The target is the small subunit of acetolactate synthase from Paraburkholderia, the regulatory part of an enzyme in branched-chain amino acid synthesis. Its site combines a helix face with the exposed edge of a neighbouring strand.

Target sequence: MPENDRFRHQLQVTFTSDNEDAYASLERVTGCARRTGVELMSLRITRRGFHCHAWLRVGSDSRAAIDLLSNRLSAVIGLDDLLCCSDDVRVDSVD

Starting binder, an 80-residue minibinder: NKEEELEAVLKFIAKKALDAYYYGKENLLDLILSLLKEIIEKLKEIGIDVEDLEIEIDMDNLEESFEKILKSFKKKIKKQ

The predicted pose of the binder on its target:
């Protein structure tokens, strides 16, 4: 199952949220990705005490869509410790 | 009993998610997130500790993801 082969440009999104707010925060993030044309590839949610840690991998064939999503997420309120990391490891695919 | 109730709910939710995936529904992710929220609320209602819970979903391996989730929750029930 080539999960990481589907999209040329990928973004890892991680954040922390209160347990009661975690799924609302996830919907905000995934809704933003959907409206930007970026597709969710996988997600992981870990509950630790009173907090949830969320990790998402999203992808698109449009680098502009990835950049737009990253910028929009930085303006979303309620995402603690938000980190967006681009994951474009195929350097030989475009020259 | 609690384990039987949980298993029935999880099997129902997994079936709905797999049916939605099989028919290519848009908003499959929104459906999955809503169902997971219902599972967590149900676990709380029947008194299962939802602290230190790990949920992982791979959109390309939904059936496997839900089977892992079911197995994890069964272990939590047996510890209580």
């Amino acid at each position: 199952m080539p999960e990481n082969d589907r999209f040329r440009h990928q973004l890892q999104v991680t954040f922390t949220s209160d347990n009661e707010d975690a799924y609302a925060s996830l919907e905000r993030v995934t809704g933003c990705a959907r409206r930007t044309g970026v597709e969710l590839m996988s997600l992981r949610i870990t509950r630790r005490g009173f907090h949830c840690h969320a990790w998402l991998r999203v992808g698109s064939d449009s680098r502009a869509a990835i950049d737009l999503l990253s910028n929009r997420l930085s303006a979303v309120i309620g995402l603690d410790d938000l980190l967006c990391c681009s994951d474009d490891v195929r350097v030989d695919s475009v020259d | 009993n609690k384990e039987e109730e949980l298993e029935a709910v999880l099997k129902f939710i997994a079936k709905k998610a797999l049916d939605a995936y099989y028919y290519g529904k848009e908003n499959l992710l929104d459906l999955i997130l809503s169902l997971l929220k219902e599972i967590i609320e149900k676990l709380k209602e029947i008194g299962i500790d939802v602290e230190d819970l790990e949920i992982e979903i791979d959109m390309d391996n939904l059936e496997e993801s839900f089977e892992k989730i079911l197995k994890s929750f069964k272990k939590k029930i047996k510890k209580q």

The binder's second helix initially lies against target Y23, L26, T30 and R34, while its strand pairs with the target backbone from M41 to R47. All structures and effects on binding here are computed guesses, not measurements. Each mutant is made from and compared with the working design, the best so far.

Q: Are L33F and L53Y together a favourable change?

A: Yes, they are predicted to be highly favourable, and both enter the working design. Binder L33 touches only target L26, whereas phenylalanine also reaches Y23, E27, T30 and L43. Binder Y53 keeps leucine's backbone pairing and packing with target R47. The broader coverage may help, but neither substitution can be credited alone.

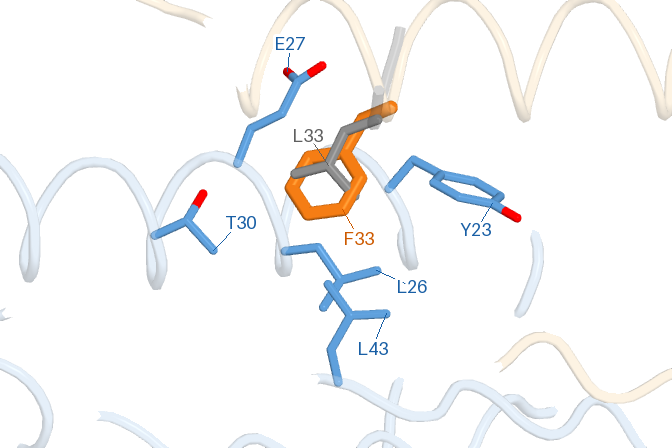
L33F beside target Y23, L26, E27, T30 and L43, with the old side chain gray, the new one orange and target residues blue. Throughout, dashed lines are the polar contacts of just the one model drawn; the description keeps to bonds found in a majority of the models.

Q: What does V50E do to complex formation?

A: It is predicted to make little difference, so valine stays. The loop's backbone hydrogen bond to target R47 fades to a glancing contact, while binder D30 gains a salt bridge with target R34, perhaps compensating.

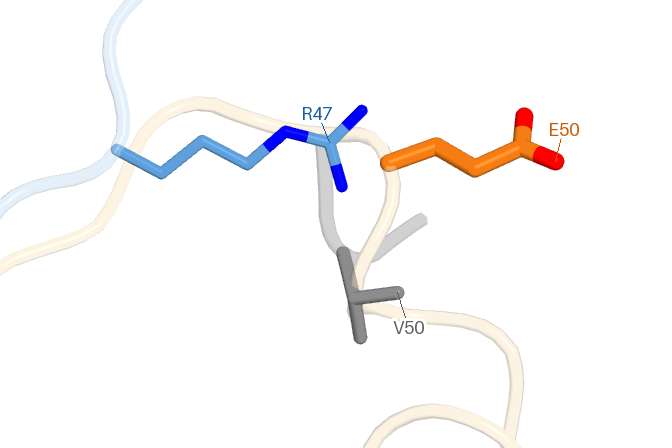
V50E beside target R47.

Q: True or false: with E54N, the binder binds less well than the working design.

A: False; predicted binding is about equal, and E54 stays. This strand position trades packing and a salt bridge with target R44 for a hydrogen bond to target T46, apparently an even exchange.

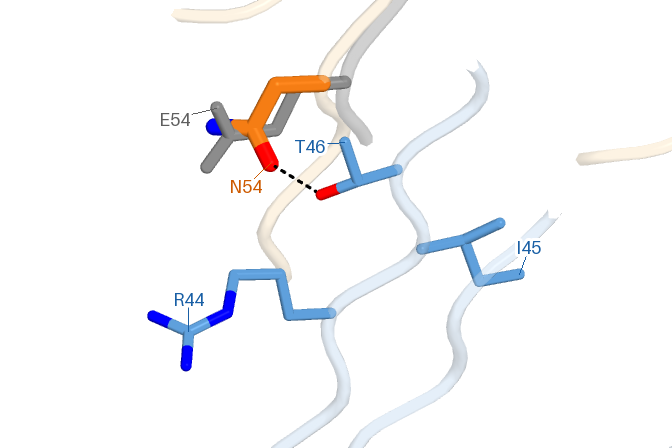
E54N with target R44, I45 and T46.

Q: Should the mutant with D30Y and E51D keep, gain or lose binding?

A: It is likely to keep it, and neither substitution is adopted. Tyrosine removes a negative charge near target E27 but finds no lasting partner. Binder D51 retains the backbone pairing with target G49, though not the hydrogen bond to R47.

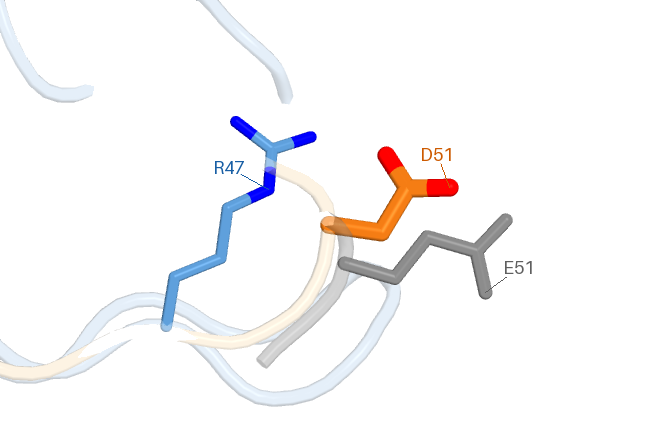
E51D beside target R47.

Q: Does N27E loosen the binder's hold?

A: No, the modelled hold is essentially unaffected, and N27 remains. Neither side chain makes a consistent target contact from this loop.

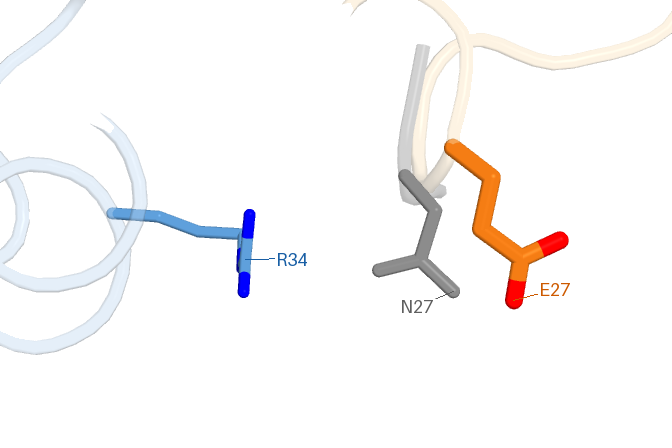
N27E with target R34.

Q: If the binder carried I40W and E51A, would binding get stronger?

A: No, it is predicted to weaken, and both are dropped. Tryptophan extends isoleucine's contact with target Y23 to A22 and I45, but alanine loses the backbone hydrogen bonds to target R47 and G49. Either the bulky ring or a loosened loop could be responsible.

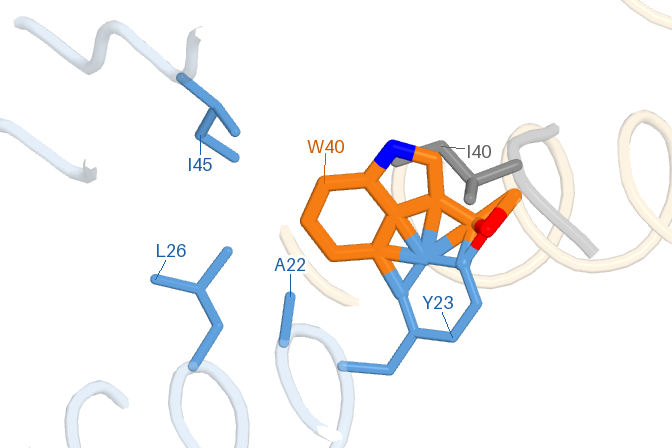
I40W near target A22, Y23, L26 and I45, with the old binder laid onto the new pose.

Q: Could you say whether L29Q is favourable?

A: Yes, it is predicted to be, and it joins the working design. Leucine rests against target T30 and L40. Glutamine still touches L40 and also hydrogen bonds to its backbone, while binder D30 regains its salt bridge with target R34. A polar side chain may suit this spot because it can satisfy exposed backbone, which leucine cannot.

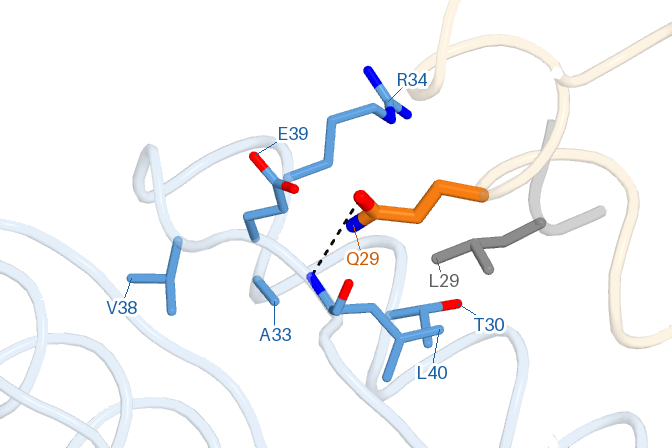
L29Q among target T30, A33, R34, V38, E39 and L40.

Q: How do E54W and E56L affect complex formation?

A: It is predicted to be strongly disfavoured, so both glutamates stay. Each lies against target R44; in the mutant, tryptophan sits on target T46 and leucine on R44. Binder K25 also loses a salt bridge with target E39, binder Q29 its bond to target L40, and binder I57 its packing with target L43. Removing both acids beside an arginine plausibly hurts, though tryptophan's bulk may too.

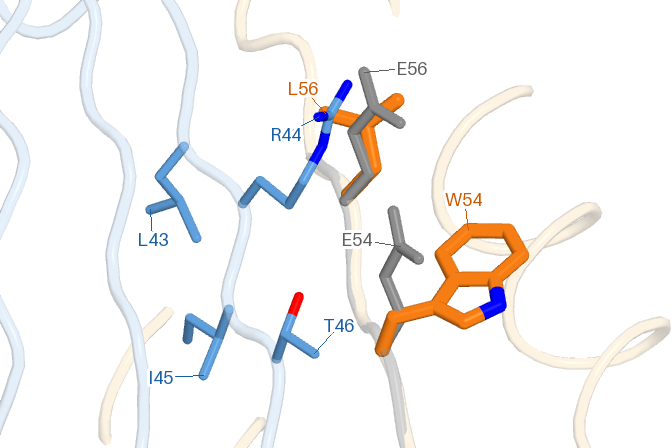
E54W and E56L along target L43, R44, I45 and T46.

Q: True or false: F33V makes the binder bind less well.

A: False; it is predicted to bind better, and V33 is carried forward. Valine gives up the ring's contacts with target Y23 and L43 and nestles against L26, E27 and T30. Binder Q29 and D30 both gain hydrogen bonds to target T30, and binder N27 meets target R34. This compact side chain may let the helices settle together.

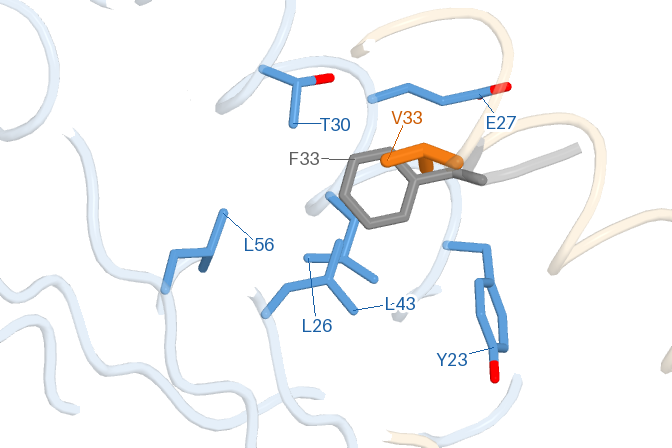
F33V facing target Y23, L26, E27, T30 and L43.

Q: Is the D30Q mutant expected to keep, gain or lose binding?

A: It is likely to keep it, and D30 stays. Aspartate's hydrogen bonds to target T30 and G31 and its salt bridge with R34 give way to simple contact with T30 and G31. Those polar links therefore seem replaceable.

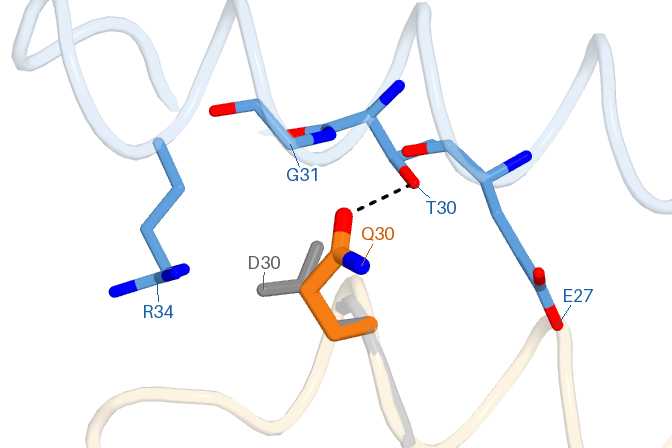
D30Q with target E27, T30, G31 and R34.

Q: Does S34A reduce how well the binder holds on?

A: No, the computed hold is about the same, and serine remains. Both small side chains merely graze target E27.

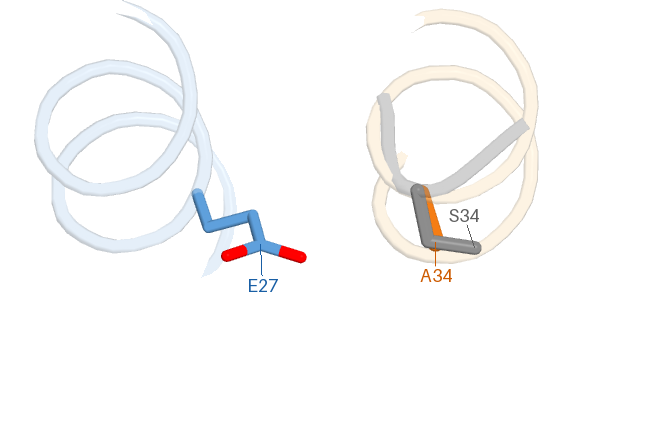
S34A beside target E27.

Q: Would E54D make binding stronger?

A: No, binding is expected to stay about level, so E54 is retained. The shorter acid still touches target T46 and forms a salt bridge with R44, while binder L36 and I40 slip off target Y23.

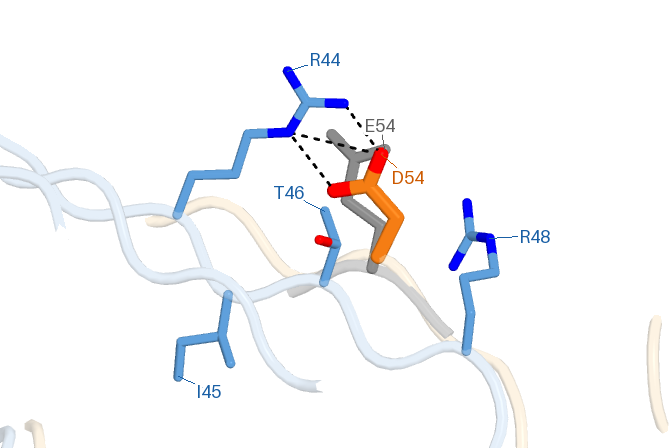
E54D with target R44, I45, T46 and R48.

Q: Is combining L10V with K37G favourable?

A: Yes, the prediction improves, and both enter the working design. Position 10, in the binder's first helix, has no regular target contact before or after. Glycine largely gives up lysine's contact with target Y23. These contacts do not explain the gain.

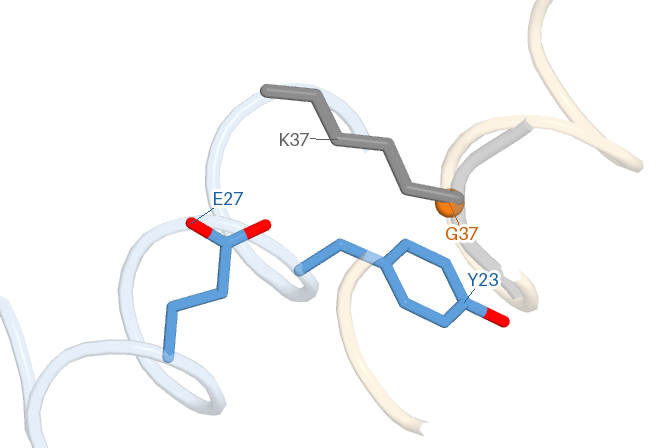
K37G near target Y23 and E27.

Q: What is your prediction for complex formation with V33L?

A: It is predicted to be strongly disfavoured, and valine stays. Leucine touches the same target residues, L26, E27 and T30. However, binder N27 leaves target R34, and hydrogen bonds from binder Q29 to target V38 and from binder D30 to target T30 disappear. As with phenylalanine, a side chain longer than valine may keep its neighbours from seating well.

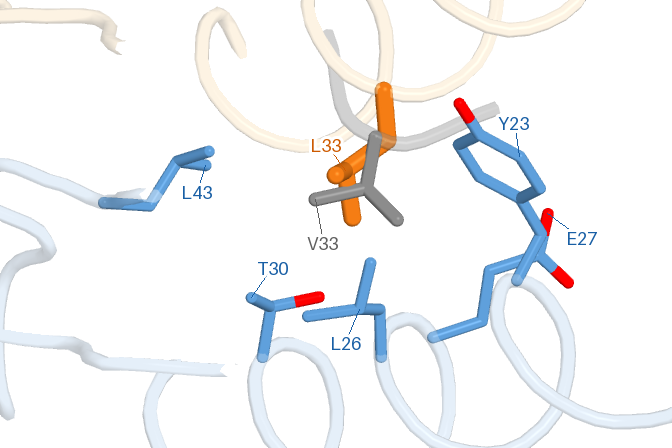
V33L facing target Y23, L26, E27, T30 and L43.

Q: True or false: G37K with V50T weakens binding.

A: False; the mutant is predicted to bind about as well, and the working design stands. Lysine again touches target Y23, and threonine preserves the backbone hydrogen bond to target R47. Glycine thus looks dispensable, hinting that L10V matters in the earlier pair, although V50T clouds the comparison.

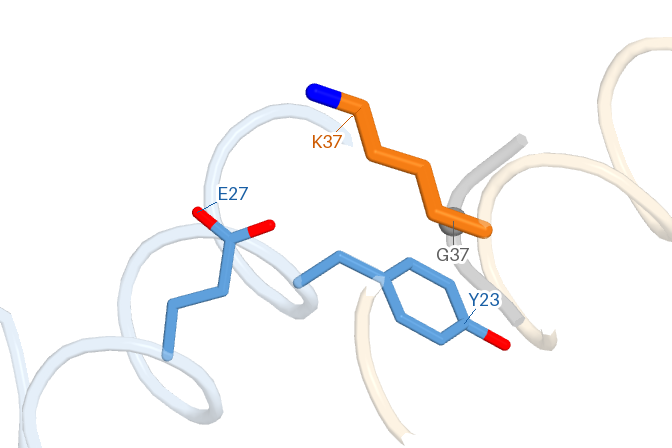
G37K near target Y23 and E27.

Q: Should the mutant with I32A and Y53E keep, gain or lose binding?

A: It is likely to lose a great deal, and both are discarded. Binder I32 has no stable target contact, and alanine only brushes target L40 and L43. Binder Y53 hydrogen bonds to target Y23, lies against R47 and pairs with its backbone; glutamate loses all this despite complementing arginine's charge. That loss is a plausible cause, but shrinking I32 could also disturb the binder's own packing.

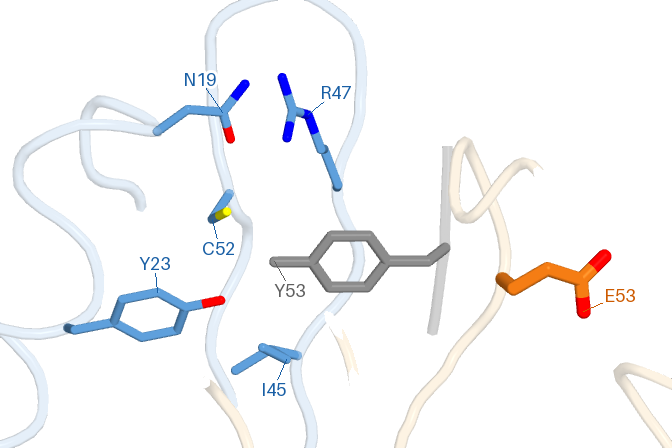
Y53E among target N19, Y23, I45, R47 and C52.

Q: Does Q29D weaken the binder's hold?

A: No, the predicted hold hardly changes, and Q29 stays. Glutamine hydrogen bonds to the backbone of target T30, V38 and L40. Aspartate keeps only the bond and packing with L40, suggesting that this is the link that matters most.

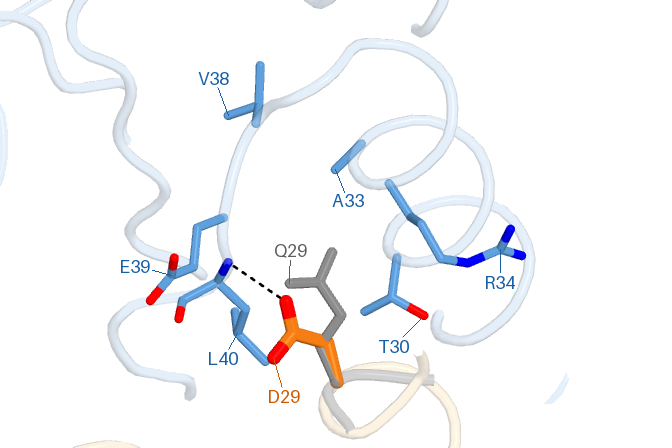
Q29D among target T30, A33, R34, V38, E39 and L40.

The best design overall carries L10V, L29Q, L33V, K37G and L53Y. It is predicted to bind far better than the starting binder, with a confidently modelled interface.

Final sequence: NKEEELEAVVKFIAKKALDAYYYGKENLQDLIVSLLGEIIEKLKEIGIDVEDYEIEIDMDNLEESFEKILKSFKKKIKKQ

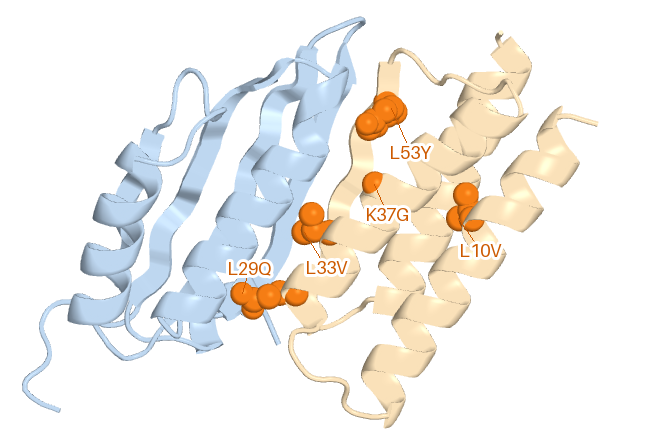
The final complex, with the target pale blue, the binder pale orange and side chains that differ from the start as orange spheres.

The predictions favour a binder that pairs with the target's strand edge and lays a helix alongside. Binder E51, Y53, I55, I57 and M59 pair through their backbones with target G49, R47, I45, L43 and M41, respectively. Tyrosine appears to suit binder position 53, reaching both target Y23 and R47, though it is never tested alone. Acids at binder positions 54 and 56 complement target R44, and 54 also accepts aspartate or asparagine.

On the binder's helix, the predictions favour a side chain at 29 that hydrogen bonds to the backbone of target L40, and a compact valine at 33. Binder L36 and I40 provide hydrophobic cover for target Y23, while positions 30, 34 and 37 seem tolerant. They argue against replacing V33 with leucine or phenylalanine, and against the combinations E54W with E56L, I40W with E51A, and I32A with Y53E.